Substitutions in a nanobody against a DUF5615 domain-containing protein

The target is a bacterial DUF5615 domain-containing protein, and the binder is a nanobody, a single antibody domain. Which way each change moves binding is a computed prediction, as are the structures; no measurement confirms any of it.

Target sequence: MRFKIDENLPVEVLELLRGRGHDVLTVMDQRLGGAADSAVASACRTEQRTLVTLDLDFADIRAYPPTEYAGIVVLRLTRQDKRHVLEVIERVAALLARRSPDRSLWIVEDGRVRVRE
Starting nanobody sequence: DVQLVESGGGLVNPGGSLRLSCAASGRTESIAATGWFRQAPGKEREFVVAIYEDITLEDAVSLEGRFTISRDNAKNTVYLQINSLRPEDTAVYYCASILRNSRFYFNRVEDYDYWGQGTLVTVSS

The predicted pose of the binder on its target:
Amino acid sequence: MRFKIDENLPVEVLELLRGRGHDVLTVMDQRLGGAADSAVASACRTEQRTLVTLDLDFADIRAYPPTEYAGIVVLRLTRQDKRHVLEVIERVAALLARRSPDRSLWIVEDGRVRVRE
Amino acid sequence: DVQLVESGGGLVNPGGSLRLSCAASGRTESIAATGWFRQAPGKEREFVVAIYEDITLEDAVSLEGRFTISRDNAKNTVYLQINSLRPEDTAVYYCASILRNSRFYFNRVEDYDYWGQGTLVTVSS
Repeated sequence: MRFKIDENLPVEVLELLRGRGHDVLTVMDQRLGGAADSAVASACRTEQRTLVTLDLDFADIRAYPPTEYAGIVVLRLTRQDKRHVLEVIERVAALLARRSPDRSLWIVEDGRVRVRE
Repeated sequence: DVQLVESGGGLVNPGGSLRLSCAASGRTESIAATGWFRQAPGKEREFVVAIYEDITLEDAVSLEGRFTISRDNAKNTVYLQINSLRPEDTAVYYCASILRNSRFYFNRVEDYDYWGQGTLVTVSS
């Protein structure tokens, strides 16, 4: 799968996803660091990459309609330390091997995934 | 082959709670996910909740957190806890399973390989 991860996620998320054979870019790799949310969203749309982010603004379906994207994965976790984020991403990556997030909003919580299409 | 048998349905008062069971037998090691659906009279079968390993899978627009899925691997049984029951929850509730090695949308009837025969939940007025 092809991902774009935001700058607020630990770099180890990139390594985890690439280790599973995915094509992963960060916002920083493409000089989008500090860019407005709309610019990040536009890049994901153009490049057909699934966005993985801690930014809850991307869960607003009126601003970011899921049908326009190759997937939006928003992490809404009770803890955001590196170890916890990596544990959650590892479990989500196993699920993504079974179901594409294309045209969907995934809200990932500690033990739960909520999907909006 | 997998067999699924639901139990625990019945008549309940509004505001009450009920726990449904889905007992699996046969080649249970081939199950990747178990889900609950319901079908009210005159309506299409609709997704309630599913479980994949220890991850609860929900539709983001559904059911207000009144439905909780859990699993007991020792008994090959998946449970649906229904709280704060309302008359509109009256339906036949079905459990279903998705086999390993398939891509799936966990909230679609077409993606489930095996189905139970259903258990009726009636919420009185």

Residues are numbered sequentially along each chain shown, not by an antibody scheme. The site on the target combines a helix face (Arg91, Ala94, Leu95, Arg98), a strand running from Arg112 to Arg116, and nearby loop residues including Arg99 and Gly111. It is rich in arginine, with greasy patches at Leu95, Val113 and Val115.

The starting nanobody is modelled with its second and third binding loops, CDR2 and CDR3, against this site. In CDR2, Tyr52 and Leu57 lie against the target's Leu95, and Ile55 touches Arg91, Arg112 and Val113. Thr56, Glu58 and the neighboring Ala60 pair with the target strand backbone to backbone, while Glu58 also forms salt bridges with Arg112 and Arg114. In CDR3, Leu99, Ser102 and Phe104 hydrogen-bond to Arg98 through their own backbone, and Tyr105 and Phe106 cover Arg99, with Phe106 also reaching Val115.

Each variant below is compared with the baseline, the best design so far. A substitution is carried forward only if its variant is predicted to bind better.

1. Is predicted binding better after L57Y, or not?
Result: Not. It's much worse, by prediction, and Leu57 stays. This CDR2 leucine rests on the target's Leu95, a contact between two nonpolar side chains. With tyrosine there, the model settles on no reliable placement, so no new contacts can be described. A plausible inference is that the larger, partly polar ring suits this greasy spot poorly.

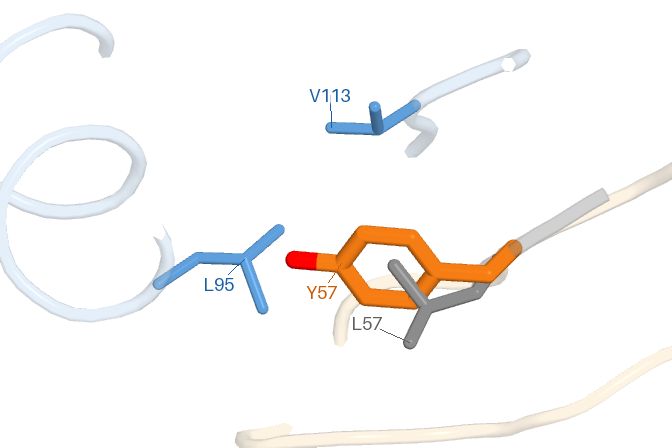
Close-up of L57Y laid onto the earlier design's pose, with the old side chain gray, the new one orange, and target residues Leu95 and Val113 blue. Throughout, dashed lines are the polar contacts of just the one model drawn; the text counts only contacts that most of the models share.

2. I hope you don't mind my asking, but does Y105F reduce how well the binder is predicted to hold onto the target?
Result: No, the predicted hold is essentially unaffected, and the baseline keeps Tyr105. This CDR3 residue lies against the target's Arg99, and phenylalanine does the same. The substitution removes only a hydroxyl, which presumably contributes little here, while the aromatic ring remains.

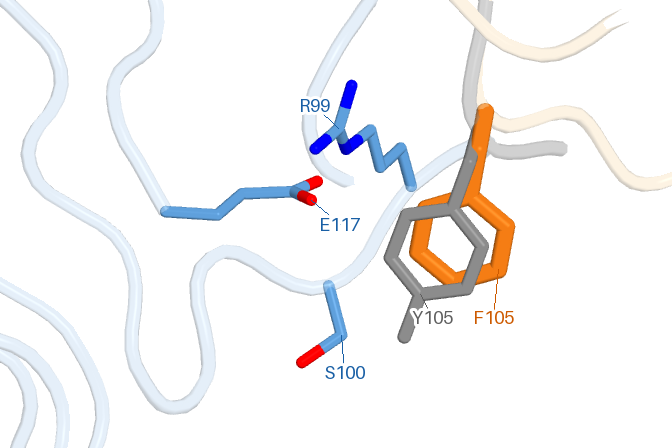
Close-up of Y105F, with target residues Arg99, Ser100 and Glu117 drawn.

3. If we introduced E58W, should we expect the binder to improve?
Result: No, expect a steep decline; Glu58 stays. In the baseline this CDR2 glutamate forms salt bridges with the target's Arg112 and Arg114, and its backbone pairs with Val113 and Val115. The tryptophan variant has no dependable modelled pose. The likely reason is charge: tryptophan carries none, so it cannot replace those salt bridges.

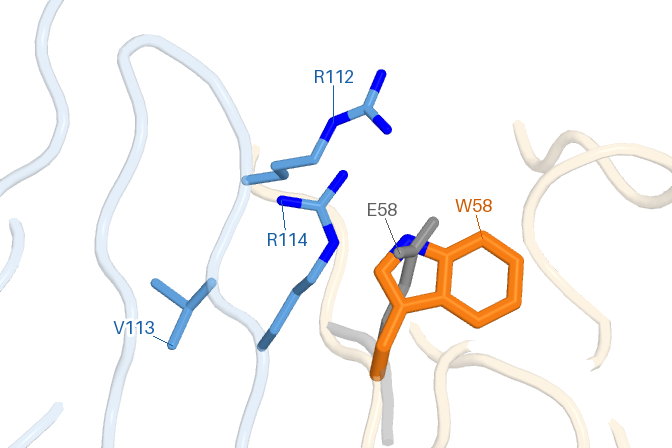
Close-up of E58W, with target residues Arg112, Val113 and Arg114 drawn.

4. With respect to the target, would you kindly let me know whether the F106Y variant is predicted to be an improvement on the baseline?
Result: No, a step backward, so Phe106 stays. This CDR3 phenylalanine touches the target's Arg99 and Val115, and tyrosine touches the same two residues. The contact pattern therefore doesn't explain the predicted loss. One possibility is that the added polar hydroxyl is unwelcome near nonpolar Val115.

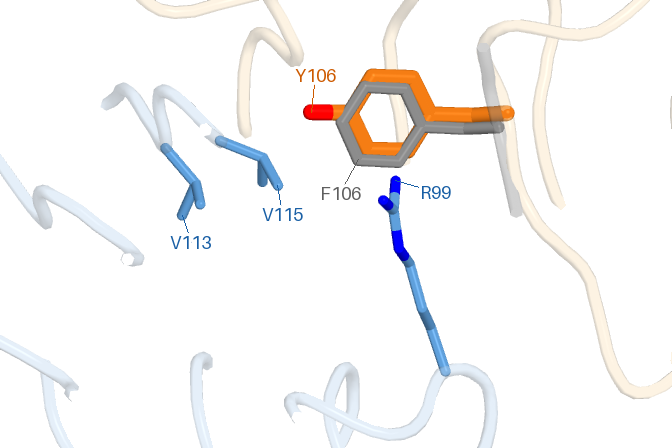
Close-up of F106Y, with target residues Arg99, Val113 and Val115 drawn.

5. Is predicted binding better after T56D, or not?
Result: Not. It's far worse, by prediction, and Thr56 stays. This CDR2 threonine pairs through its backbone with the target's Gly111 and Val113, and its side chain lies on Arg112. With aspartate the model finds no trustworthy pose. Charge alone would not foretell this, since a negative side chain near an arginine could have been favorable; the cause stays open.

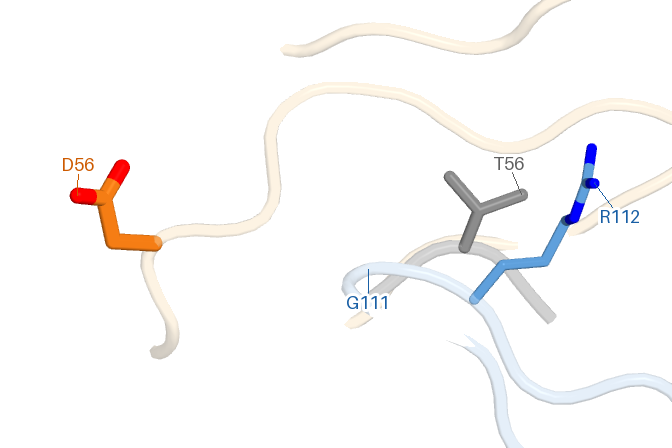
Close-up of T56D laid onto the earlier design's pose, with target residues Gly111 and Arg112 drawn.

6. I hope you don't mind my asking, but does D59S reduce how well the binder is predicted to hold onto the target?
Result: Yes, the predicted hold is reduced, and Asp59 stays. At the end of CDR2, this residue only grazes the target's Val115, before and after. Around it, Glu58 gains contact with Arg114 and the binder's Asn107 gains a hydrogen bond to Glu117, but Ala60 loses its backbone pairing with Val115. Losing a negative charge near an arginine-rich strand may also count.

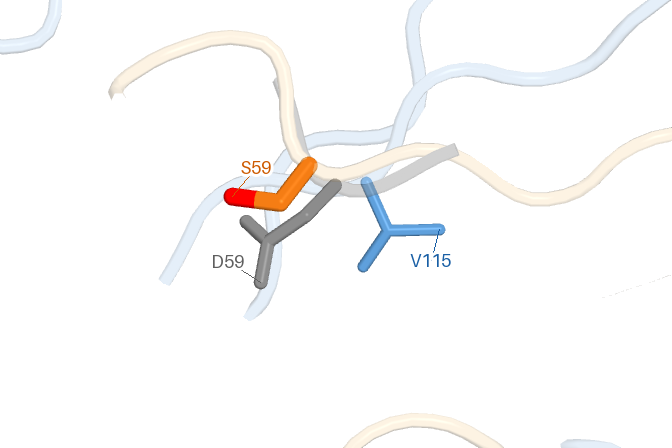
Close-up of D59S, with target residue Val115 drawn.

7. If we introduced A32Y, should we expect the binder to improve?
Result: No, expect a decline; Ala32 stays. This CDR1 alanine is at the margin of the interface, just within reach of the target's Arg98. Tyrosine makes a hydrogen bond to Arg98 and lies against it, yet the binder's Tyr52 gives up its own contact there. Perhaps the bulkier newcomer displaces a useful neighbor instead of adding to it.

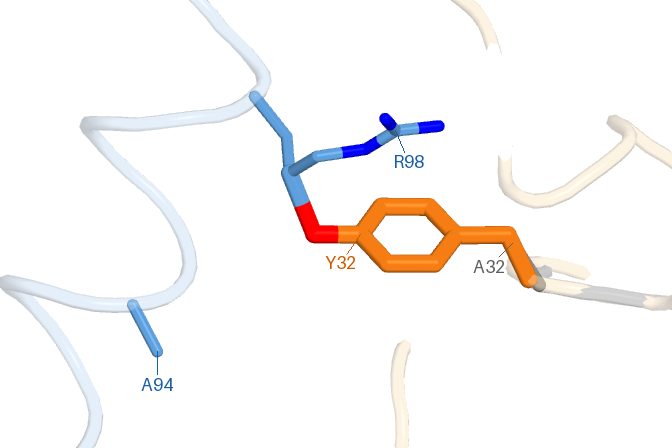
Close-up of A32Y, with target residues Ala94 and Arg98 drawn.

8. With respect to the target, would you kindly let me know whether the F104M variant is predicted to be an improvement on the baseline?
Result: No, roughly equal, so Phe104 stays. This CDR3 residue pairs with the target's Arg98 through its backbone and also covers it with its ring. Methionine keeps the backbone pairing but not the side-chain contact. That the prediction hardly moves suggests the ring's contribution is small here, or that another nonpolar side chain can stand in for it.

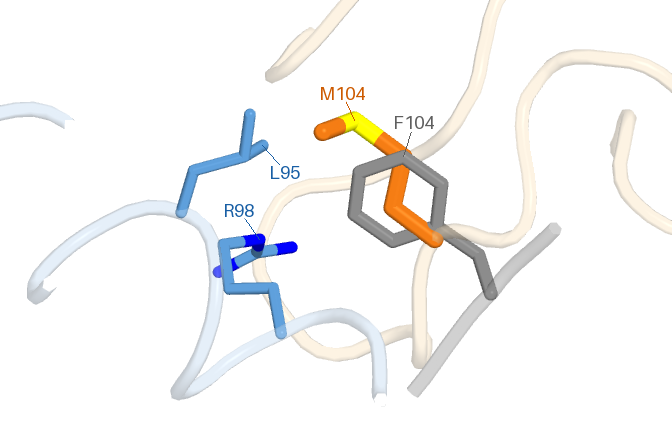
Close-up of F104M, with target residues Leu95 and Arg98 drawn.

9. Is predicted binding better after I55L, or not?
Result: Better, yes, by prediction, and I55L joins the baseline. Isoleucine at this CDR2 position touches the target's Arg91, Arg112 and Val113. Leucine keeps the last two, exchanges Arg91 for Gly111, and the binder's Leu57 now also reaches Val113. The two side chains are equally greasy and alike in size, so the gain probably comes from a better fit of shape.

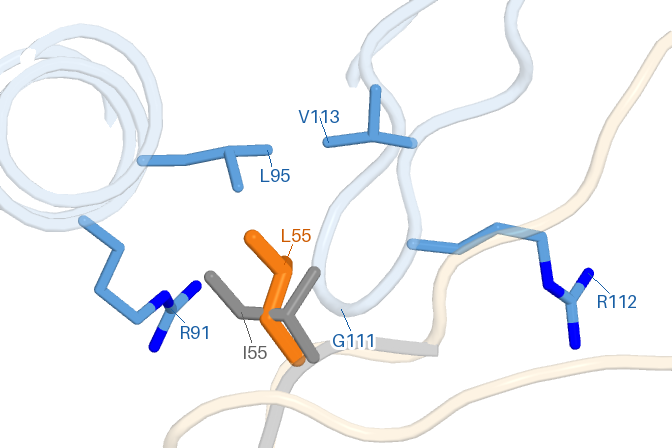
Close-up of I55L, with target residues Arg91, Leu95, Gly111, Arg112 and Val113 drawn.

10. I hope you don't mind my asking, but does Y52F reduce how well the binder is predicted to hold onto the target?
Result: No, the predicted hold becomes firmer, and the baseline now carries I55L/Y52F. In the preceding baseline, Tyr52 in CDR2 touches the target's Leu95. Phenylalanine touches Ala94, Leu95 and Arg98, and the backbone of the binder's Arg100 gains a hydrogen bond to Arg98. Losing a polar hydroxyl plausibly suits the nonpolar Ala94 and Leu95.

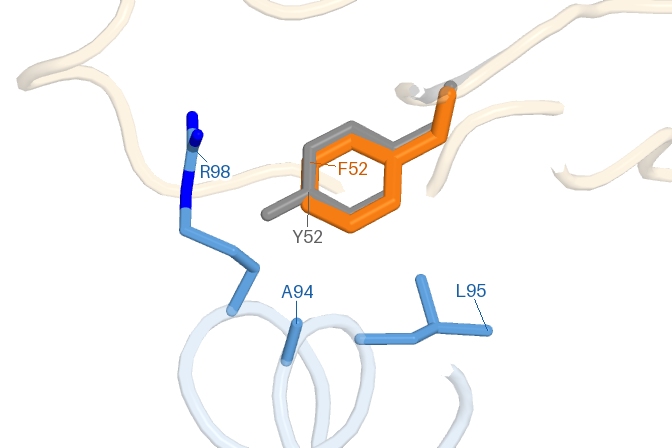
Close-up of Y52F, with target residues Ala94, Leu95 and Arg98 drawn.

11. If we introduced L57Y, tried earlier on the starting design, into the present baseline, should we expect the binder to improve?
Result: No, expect a steep decline; Leu57 stays. This time the pose can be read. Leucine covers the target's Leu95 and Val113; tyrosine leaves both for Arg99 and Val115, with a hydrogen bond to Arg99. Nearby, Phe104 loses Leu95, and Phe106 trades Val115 for Leu95. The new polar contact apparently does not repay the lost nonpolar ones.

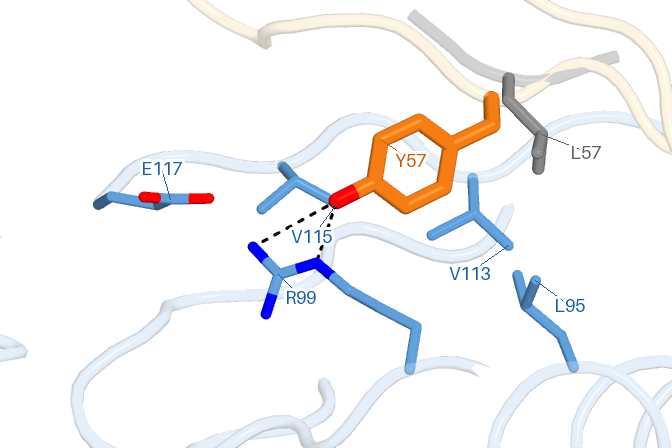
Close-up of L57Y, with target residues Leu95, Arg99, Val113, Val115 and Glu117 drawn.

12. With respect to the target, would you kindly let me know whether the Y105H variant is predicted to be an improvement on the baseline?
Result: No, roughly equal, and Tyr105 stays. Histidine lies against the target's Arg99 just as tyrosine does. Elsewhere, Glu58 gains contact with Arg114, while Arg100 loses its backbone hydrogen bond to Arg98. As with Y105F, an aromatic ring is retained over Arg99, which may be why the prediction barely changes.

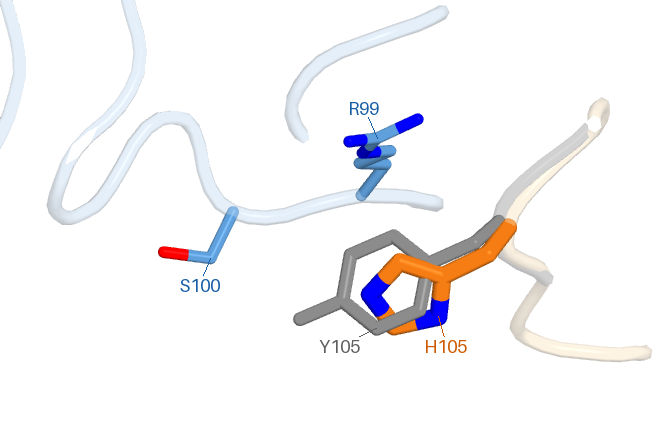
Close-up of Y105H, with target residues Arg99 and Ser100 drawn.

13. Is predicted binding better after L55W, or not?
Result: Not. It's worse, by prediction, and Leu55 stays. Leucine touches the target's Gly111 and Val113. Tryptophan touches both and adds Val88, Arg91, Val108 and Arg112. More contacts, then, accompany weaker predicted binding, so the contact list does not explain the result; the strain of fitting so large a side chain is one possible cost.

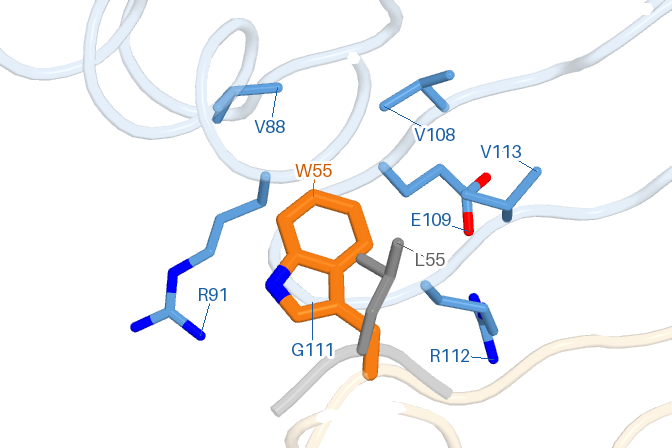
Close-up of L55W, with target residues Val88, Arg91, Val108, Glu109, Gly111, Arg112 and Val113 drawn.

14. I hope you don't mind my asking, but does L55G reduce how well the binder is predicted to hold onto the target?
Result: Yes, the predicted hold is greatly reduced, and Leu55 stays. Glycine has no side chain with which to replace leucine's contacts with the target's Gly111 and Val113, and the model no longer gives a reliable pose. The likeliest reading is that this position needs a nonpolar side chain.

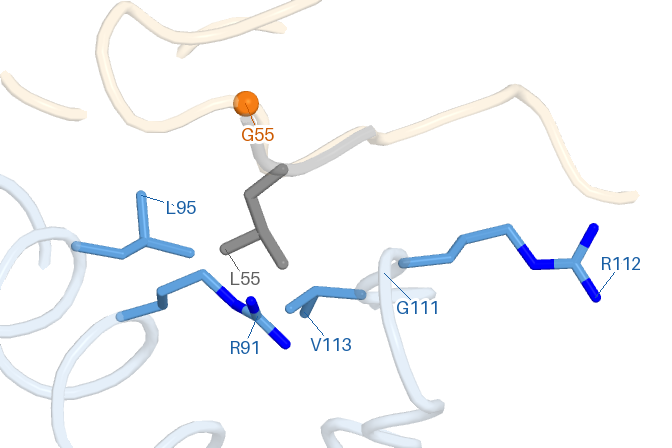
Close-up of L55G laid onto the earlier design's pose, with target residues Arg91, Leu95, Gly111, Arg112 and Val113 drawn.

15. If we introduced F52M, should we expect the binder to improve?
Result: No, expect a steep decline; Phe52 stays. Methionine still touches the target's Ala94 and Leu95 but loses Arg98. The disturbance spreads: Leu55 loses Gly111, and Leu57 loses Val113. Methionine is nonpolar too, so what is missing is probably the flat aromatic ring.

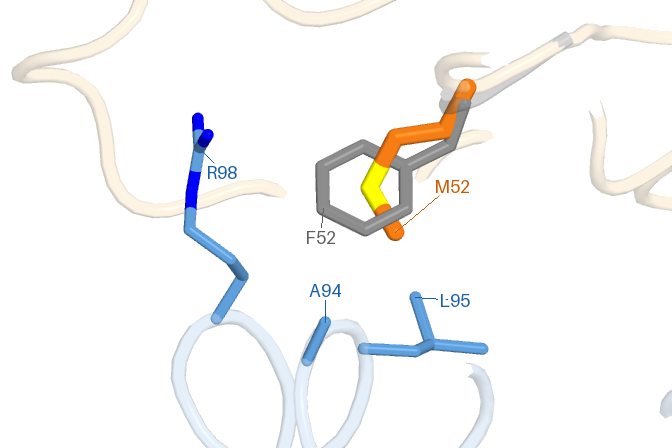
Close-up of F52M, with target residues Ala94, Leu95 and Arg98 drawn.

16. With respect to the target, would you kindly let me know whether the F106L variant is predicted to be an improvement on the baseline?
Result: No, a large step backward, so Phe106 stays. Phenylalanine covers the target's Val115, whereas leucine only grazes Leu95 and Arg99. Leu57 moves from Leu95 to Val115, Phe104 loses Leu95, and Leu99 loses its backbone hydrogen bond to Arg98. New contacts from Glu58 and Ala60 to Arg114 do not compensate. Leucine is probably too small to fill the ring's place.

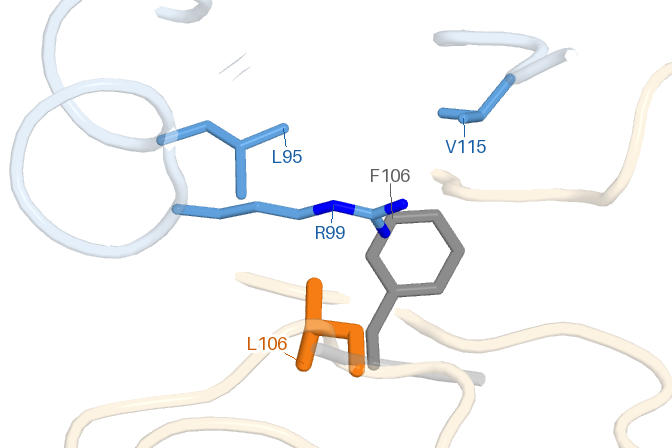
Close-up of F106L, with target residues Leu95, Arg99 and Val115 drawn.

17. Is predicted binding better after D59I, or not?
Result: Not. It's far worse, by prediction, and Asp59 stays. Aspartate only grazes the target's Val115, and the isoleucine variant has no dependable pose, so contacts say little. As with D59S, the substitution removes a negative charge near target arginines, which may be part of the reason.

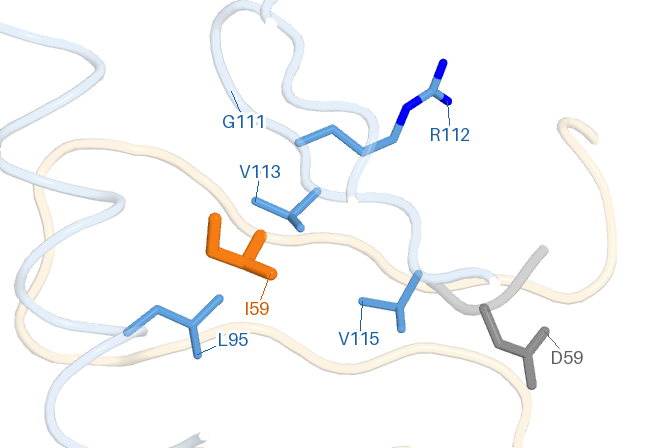
Close-up of D59I laid onto the earlier design's pose, with target residues Leu95, Gly111, Arg112, Val113 and Val115 drawn.

The overall best is therefore the starting nanobody with I55L/Y52F, predicted to bind far better than the start.

Final nanobody sequence: DVQLVESGGGLVNPGGSLRLSCAASGRTESIAATGWFRQAPGKEREFVVAIFEDLTLEDAVSLEGRFTISRDNAKNTVYLQINSLRPEDTAVYYCASILRNSRFYFNRVEDYDYWGQGTLVTVSS

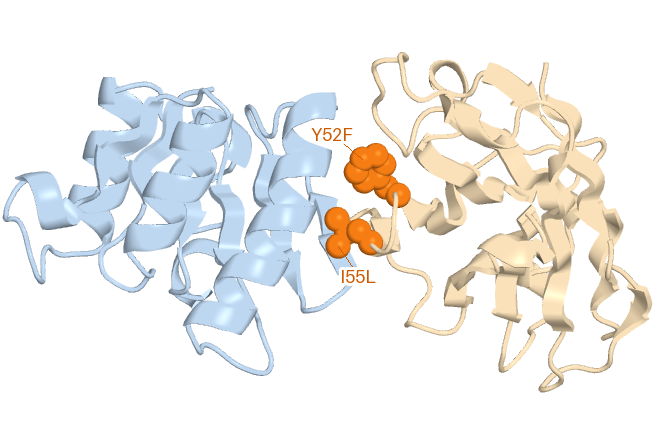
The whole final complex, with the target pale blue, the binder pale orange, and the side chains that differ from the start shown as orange spheres.

What this target wants from a binder

The predictions favor a nonpolar CDR2 surface against the target's Leu95 and Val113. Position 52 does best with phenylalanine: tyrosine is weaker and methionine much weaker. Position 55 favors leucine over isoleucine; tryptophan is worse despite its extra contacts, and glycine is far worse. Position 57 favors leucine, since tyrosine fails in the predictions on both backgrounds tried.

The arginine-rich strand favors acidic residues in the right places. Glu58 pairs with Arg112 and Arg114, and tryptophan cannot do that job. Asp59 is better kept than replaced by serine or isoleucine, though its contacts are too slight to say why. Negative charge is no universal remedy, however: aspartate at position 56 is predicted to be very harmful, and threonine is the better choice.

In CDR3, position 106 favors phenylalanine over both tyrosine and leucine, which points to a ring without a hydroxyl. Position 105 accepts tyrosine, phenylalanine or histidine about equally, and position 104 tolerates methionine, at least in the starting background. In CDR1, small Ala32 is preferred to tyrosine.

What to avoid, then, is polar groups added to the greasy contacts, the loss of side chains that fill them, and bulk added merely to collect more contacts.